# Designing a minibinder for Legionella RNA 2',3'-cyclic phosphodiesterase

The target, RNA 2',3'-cyclic phosphodiesterase from Legionella: MKPMRVFFALAMPKSTQRLLAEILASAQRYIPAAEAHWVPKENLHITLQFIPEVHINDLPQLIENVRSSLTNLSSFYLELKGMEFFPTPTHPRIISLAVGPSDCLTQLSAAIGQGIKASNYPVETRAFRGHLTLGRLRRVHQSFSLEQIKIPLIPRIWIDVIHLFESRSGKEHSNYIPLAHLELNKN

The 68-residue starting binder: MEERRRAERNLRIARFFYEATLEQLRYFIEHPGEFGRADAVAQLAEALGDQRELLRRAEEALREAERR

This is the structural model for those sequences.
Amino acid sequence: MKPMRVFFALAMPKSTQRLLAEILASAQRYIPAAEAHWVPKENLHITLQFIPEVHINDLPQLIENVRSSLTNLSSFYLELKGMEFFPTPTHPRIISLAVGPSDCLTQLSAAIGQGIKASNYPVETRAFRGHLTLGRLRRVHQSFSLEQIKIPLIPRIWIDVIHLFESRSGKEHSNYIPLAHLELNKN
Amino acid sequence: MEERRRAERNLRIARFFYEATLEQLRYFIEHPGEFGRADAVAQLAEALGDQRELLRRAEEALREAERR
Repeated sequence: MKPMRVFFALAMPKSTQRLLAEILASAQRYIPAAEAHWVPKENLHITLQFIPEVHINDLPQLIENVRSSLTNLSSFYLELKGMEFFPTPTHPRIISLAVGPSDCLTQLSAAIGQGIKASNYPVETRAFRGHLTLGRLRRVHQSFSLEQIKIPLIPRIWIDVIHLFESRSGKEHSNYIPLAHLELNKN
Repeated sequence: MEERRRAERNLRIARFFYEATLEQLRYFIEHPGEFGRADAVAQLAEALGDQRELLRRAEEALREAERR
């Protein structure tokens, strides 16, 4: 009886990771290392749903229930937008990129949530707000602005698949192990 | 009876993880640019060996439970 920590997510293609690495490098020049813990470029993602404890015996049915819930959802173009403090500028916990379209991402998160509920697992009740975490703030502070950090043009990303990852603790960063991929309709 | 049911469950799960790992390895080999995680193929290949051994053990445990 060994529970798994899992999440459904949009993964970033290598071309996007290279552009995101430029943003990370720029941010690290302006923000002292004591203020933030940065995500490695290969771990950058957009979380759609998270389940802190999944029993191994439940995983096959969970995947199938979520796949069934996605049957009617179409592929779409993902937009990566500007940097922001998240959840709010006055009480920030992370530095992130805003993402869109909000309606597509909310519908996708909700559909995955239906599959999770069908598997008898709880779903987060707070409203979904998509974001791409770049780094986590080590302290509460308001001593720097994100405006000095240059953001290259990032082409929109065609999303036709979502991934299920297991999150395992690593020494400095989490390790994300791919468990499944679930396709969206290409229409 | 409970021993056999547990062995059957363990075999089903071991097979699932072996097959899931193989499917993910195939996916990332076929889509090398789509998912840019460093070392994903290497991680999955390493895990596959361990999972094959766990599957073998689960199959043997079921055969032993069926003899009793």

At the outset, binder helix 1 lays I13, F16 and F17 against a largely hydrophobic target patch of M4, I56, L59, P60 and I63. Farther along, binder Q24, Y27 and F28 meet the target strands around H163 and P178 to H181. The binder's loop passes target A11 and K14, and helix 2 brings binder L44 to target P178.

All structures and binding outcomes here come from computation, not measurement. Each candidate is built on the baseline, the best design so far, and compared with it.

## 1. A40K+Q43L

Q: After A40K+Q43L, does predicted binding go down?

A: No, it goes up. In binder helix 2, A40 has no stable partner, whereas K40 brushes target E42, N43 and Y176. Binder Q43 only grazes target Y176 and I177, while L43 rests against N175. Longer reach and firmer packing may outweigh binder F16's lost contact with target L59. Both changes enter the baseline.

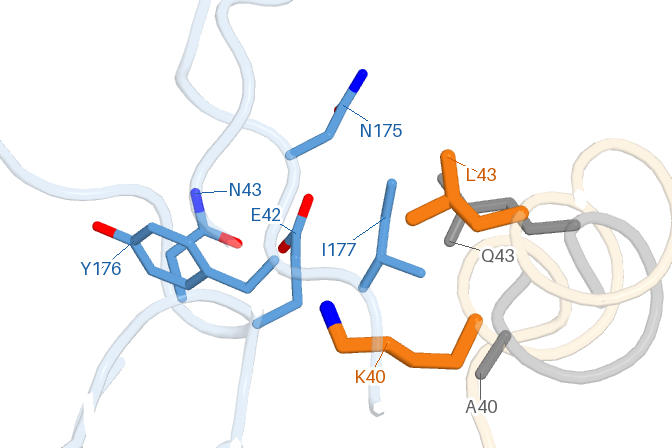
Q43L and A40K near target E42, N43 and N175 to I177, with old side chains gray, new ones orange and target residues blue. Only one of the repeated predictions is pictured each time, with dashes for its possible hydrogen bonds; the discussion ignores those that don't recur across predictions.

## 2. F16E+R37P+L43F

Q: Is F16E+R37P+L43F expected to enhance or reduce affinity?

A: It is expected to reduce it sharply, and no reliable pose emerges. In the baseline, binder F16 covers target P60 and I63, R37 meets target E42, and L43 meets target N175. A charge on the hydrophobic patch, a proline in helix 2 or extra bulk at 43 could each be responsible.

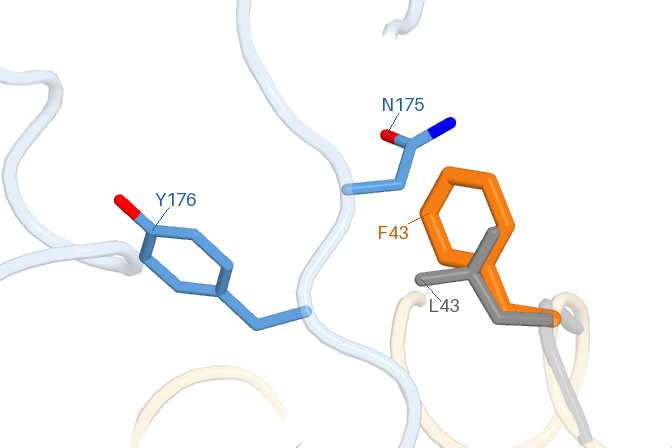
L43F near target N175 and Y176, overlaid on the baseline pose.

## 3. Y27L+L43E

Q: How does Y27L+L43E fare against the baseline?

A: It is predicted to fare far worse, and it docks differently. Binder position 27 leaves target H163 and H181 for P87, while position 43 leaves target N175 for A127. Losing a ring that fits against histidines, or adding a charge to helix 2, may undo the original placement.

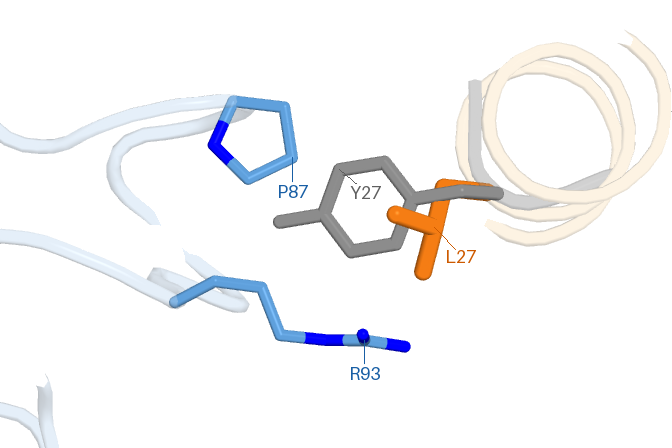
Y27L near target P87 and R93, with the old binder overlaid on the new pose.

## 4. F16M+E23K

Q: Does F16M+E23K damage the interface?

A: Yes, predicted binding suffers badly, and the binder finds no convincing placement. Methionine is hydrophobic but lacks the flat ring that binder F16 sets against target P60 and I63. E23K also reverses a charge beside target H181, so the cause remains open.

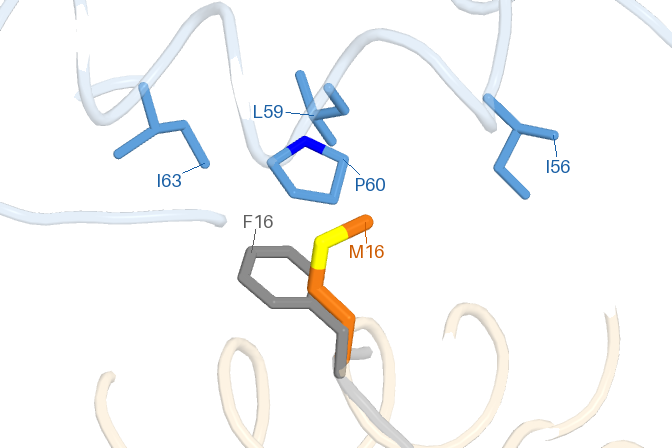
F16M near target I56, L59, P60 and I63, overlaid on the baseline pose.

## 5. G33A+R37K+L44I

Q: Is G33A+R37K+L44I deleterious to binding?

A: Yes, strongly so in the prediction. Binder A33 keeps the backbone hydrogen bond to target K14, and I44 still meets target P178, but K37 lacks the hold that R37 has on target E42. So modest a shift in contacts does not explain so large a drop.

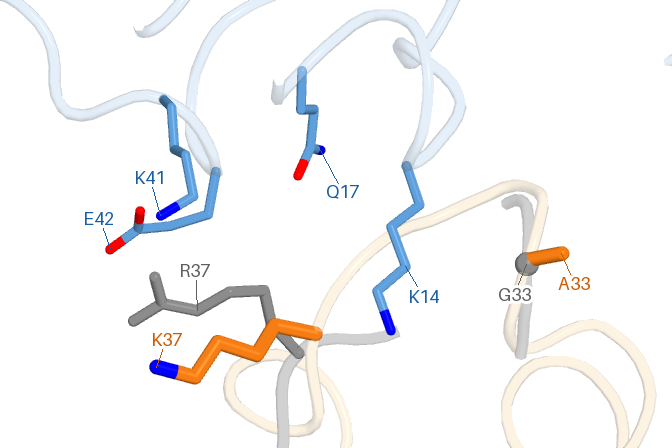
G33A and R37K near target K14, Q17, K41 and E42.

## 6. F16Q+F17Y+Y27L

Q: Does binding go down with F16Q+F17Y+Y27L?

A: Yes, predicted binding falls steeply, and the pose shifts. Binder Y17 keeps target M4 and I56, loses L59, reaches I177 and L179, and hydrogen-bonds to E166 and R168. However, binder Q16 leaves target P60 and I63 to skim L179, and L27 has no lasting partner. The new bonds apparently cannot make up for the lost aromatic packing.

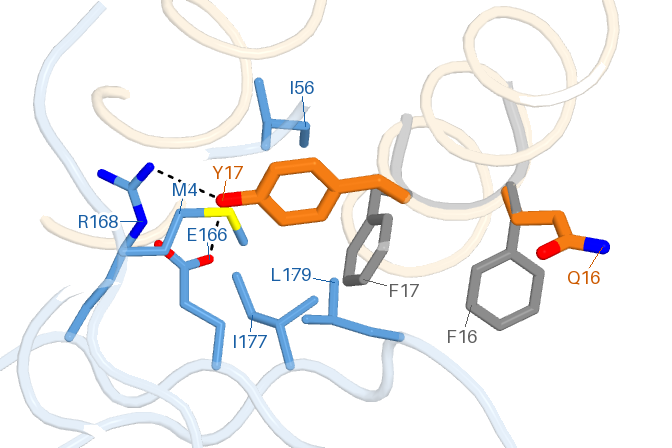
F17Y and F16Q near target M4, I56, E166 and R168, with the old binder overlaid on the new pose.

## 7. F35W+L44M

Q: Should we expect F35W+L44M to raise or lower affinity?

A: Expect it to be lower. In the binder's loop, F35 touches target A11. W35 extends to target M12, E42, N43, F165 and Y176 as well, and hydrogen-bonds to the backbone of target E42 and L44. Binder position 44 stays on target P178. The contacts do not explain the loss, though the larger ring might crowd the loop.

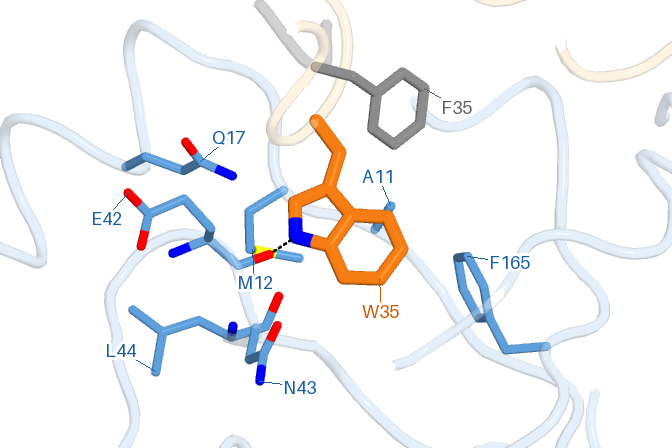
F35W near target A11, M12, E42, N43 and F165.

## 8. I13E+F16Q

Q: How does I13E+F16Q compare with the baseline?

A: It does far worse in the model, with no dependable pose. Baseline I13 lies against target N57 and P60, next to F16 on target P60 and I63. Making both polar probably removes the hydrophobic face that seats helix 1.

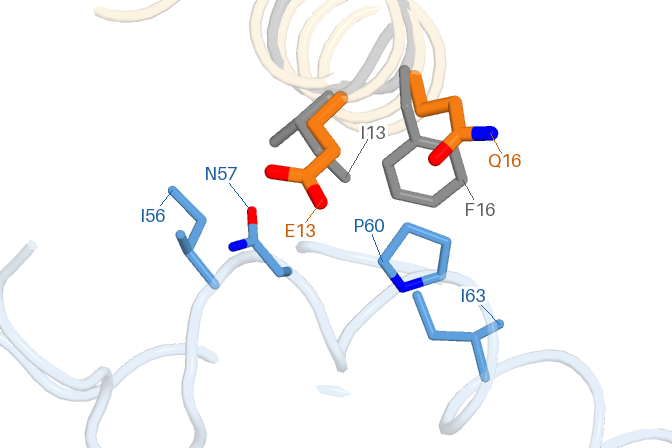
I13E and F16Q near target I56, N57, P60 and I63, overlaid on the baseline pose.

## 9. R9Q+G33D+F35G

Q: Is the interface harmed by R9Q+G33D+F35G?

A: No, predicted binding benefits. Binder position 9 still only grazes target N57, and D33 keeps the backbone bond to target K14. G35 trades side-chain contact with target A11 for a backbone hydrogen bond to M12. Binder E34 and the G36 backbone now hydrogen-bond to target H163 and Q17 respectively, and binder K40 reaches target F165.

Shedding the ring may let the loop lie closer, although no change is tested alone. All three join the baseline.

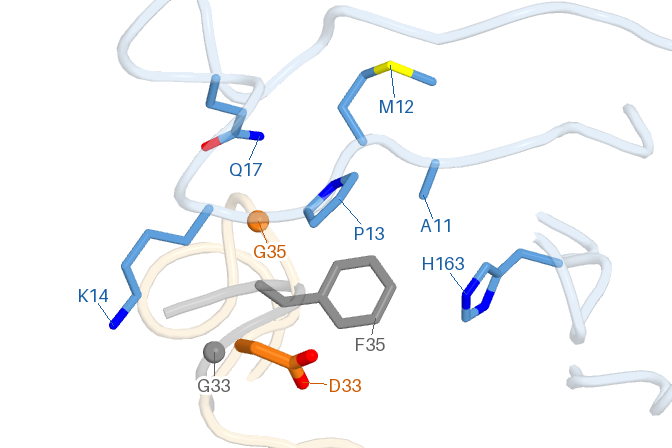
F35G and G33D near target A11 to K14, Q17 and H163.

## 10. G36S+L43Q

Q: Is G36S+L43Q detrimental?

A: Yes, the predicted loss is large. Binder S36 touches target E42 in place of glycine's backbone bond to target Q17. Binder Q43 keeps target I177 but loses N175. Helix 1 gains contact with target N57 and L59, which apparently cannot offset a disturbed loop, thinner packing at 43, or both.

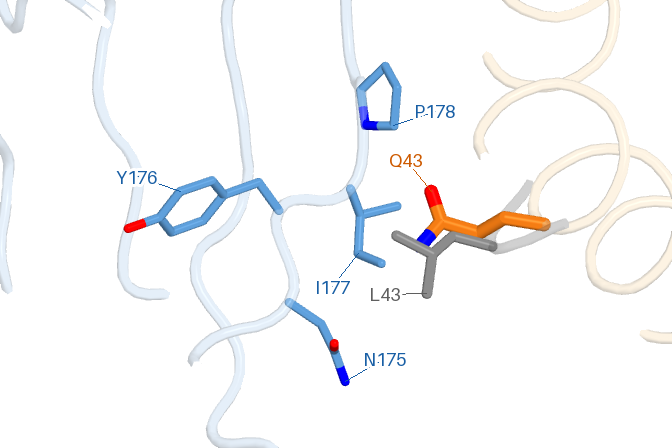
L43Q near target N175 to P178.

## 11. F16P+D39E

Q: After F16P+D39E, does binding decline?

A: Yes, it drops heavily in the prediction, leaving no trustworthy pose. Proline removes binder F16's ring from target P60 and I63 and probably disrupts helix 1. D39E retains a negative charge where the binder already approaches the like-charged target E42.

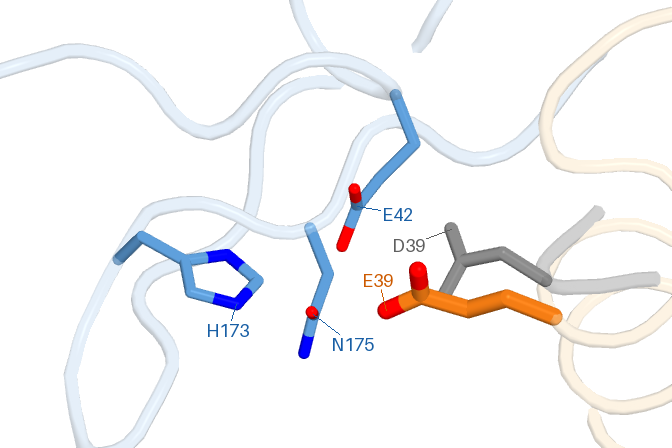
D39E near target E42, H173 and N175, overlaid on the baseline pose.

## 12. F16V+F17A+L43V

Q: Is F16V+F17A+L43V expected to strengthen or weaken binding?

A: It is expected to weaken it greatly, and the model cannot place the binder with confidence. All three side chains remain nonpolar but shrink. They probably fall short of target P60 and I63 from position 16, of M4, I56 and L59 from 17, and of N175 and I177 from 43.

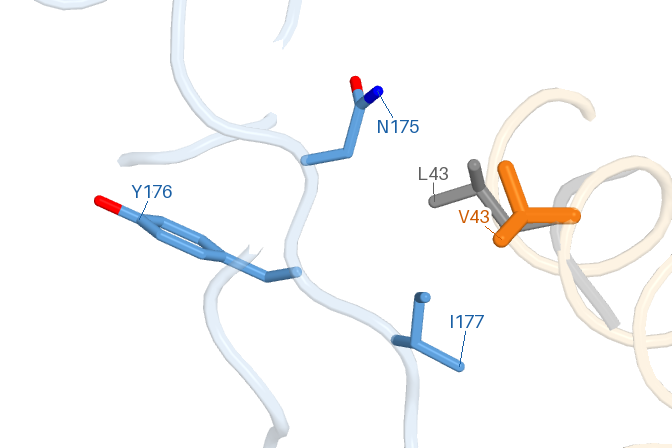
L43V near target N175 to I177, overlaid on the baseline pose.

## 13. E34M+Q51Y

Q: How does E34M+Q51Y do beside the baseline?

A: It is predicted to do better. Binder position 34 gives up its hydrogen bond to target H163 for light contact with that residue and A11 to K14. In helix 2, Q51 has no regular partner, whereas Y51 brushes target E166 and R168. Binder K40 also settles against target Y176. Broader surface coverage may outweigh the lost bond. Both changes are kept.

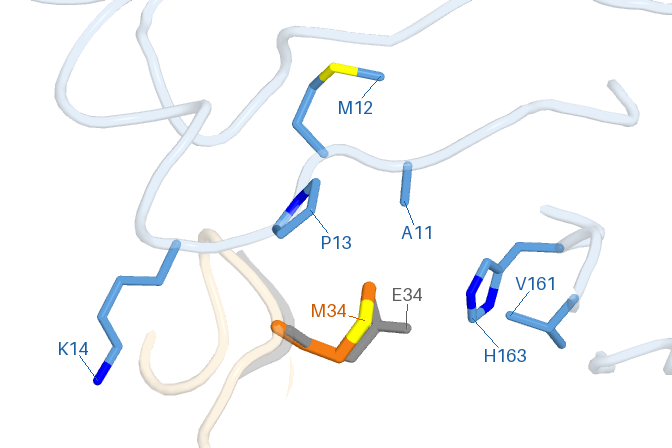
E34M near target A11 to K14, V161 and H163.

## 14. A20V+E23Q

Q: Does A20V+E23Q hurt the interface?

A: No, predicted binding holds about level. In binder helix 1, V20 skims target L179 just as alanine does. Q23 loses glutamate's contact with target H181, while binder Y51 gains a hydrogen bond to target R168. These effects may be small or may cancel. The baseline stays as it is.

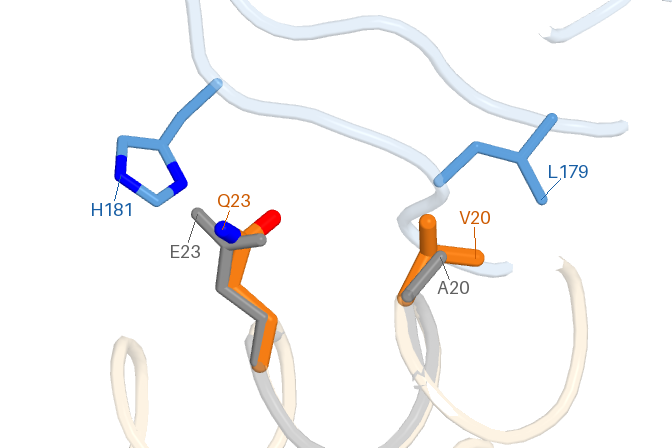
E23Q and A20V near target L179 and H181.

## 15. F17L+G35K

Q: Is F17L+G35K deleterious?

A: Yes, severely, according to the prediction. Binder L17 keeps target I56 and picks up M1, but loses M4 and L59. Binder K35 lies against target K14 and Q17, and the loop's backbone bonds from 32, 35 and 36 disappear. Binder K40 swaps packing against target Y176 for a bond to its backbone, and Y51 bonds to target R168. The smaller side chain at 17 and the displaced loop are both plausible causes.

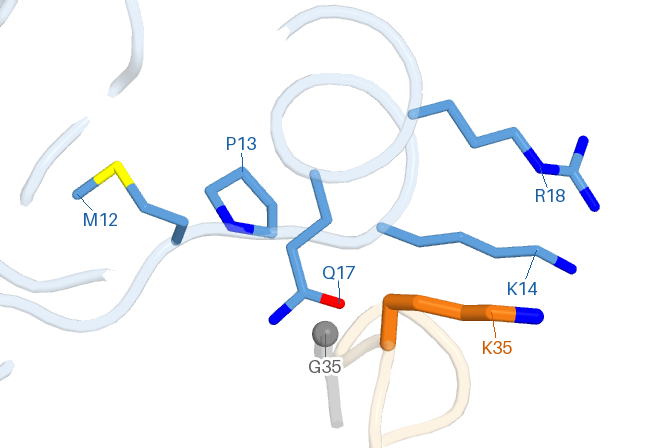
G35K near target M12, P13, K14, Q17 and R18.

## 16. F16G+A20F+Y27Q

Q: With F16G+A20F+Y27Q, does binding go down?

A: Yes, predicted binding falls a long way, and the binder sits differently. Binder F20 covers target L179 to H181, where alanine only skims L179. Yet G16 and Q27 make no persistent contact, giving up target P60, I63, H163 and H181. A ring at 20 does not seem to replace those at 16 and 27.

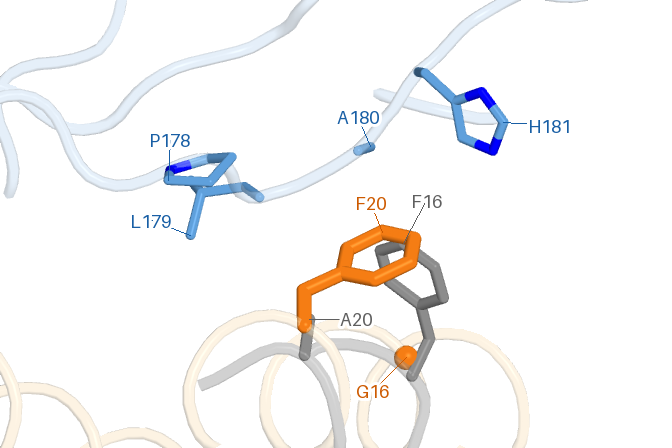
A20F and F16G near target P178 to H181, with the old binder overlaid on the new pose.

## The resulting design

Candidate 13 is the best overall, carrying R9Q+G33D+E34M+F35G+A40K+Q43L+Q51Y. It is predicted to bind far better than the start, with a confidently modelled interface.

Its sequence: MEERRRAEQNLRIARFFYEATLEQLRYFIEHPDMGGRADKVALLAEALGDYRELLRRAEEALREAERR

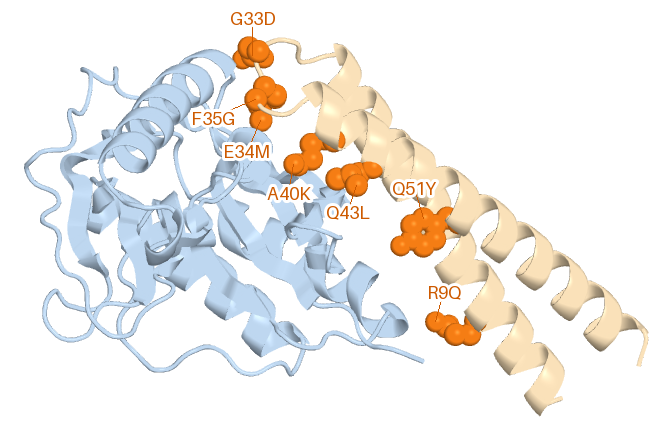
The final complex, with the target pale blue, the binder pale orange and side chains that differ from the start as orange spheres.

## What this target wants

The predictions favor a hydrophobic face on binder helix 1, with I13, F16 and F17 covering target M4, I56, L59, P60 and I63. They also favor keeping the ring of binder Y27 against target H163 and H181. Binder Q24, which hydrogen-bonds to target H181, and F28 and L44, which rest on target P178, complete this surface.

In the binder's loop, the predictions favor backbone hydrogen bonds to target M12, K14 and Q17, with glycine at 35 and 36 and methionine alongside at 34. On helix 2, they favor a long lysine at 40 against target F165, Y176 and P178, leucine at 43 against N175 and I177, and tyrosine at 51 near E166 and R168.

Modest changes at binder 20 and 23 appear tolerable. The predictions argue against polar or smaller residues on the hydrophobic face, replacing Y27 or L43, proline within the helices, and bulk at 35. Because every candidate combines changes, these preferences are inferences from groups of changes, and none is established for a single position.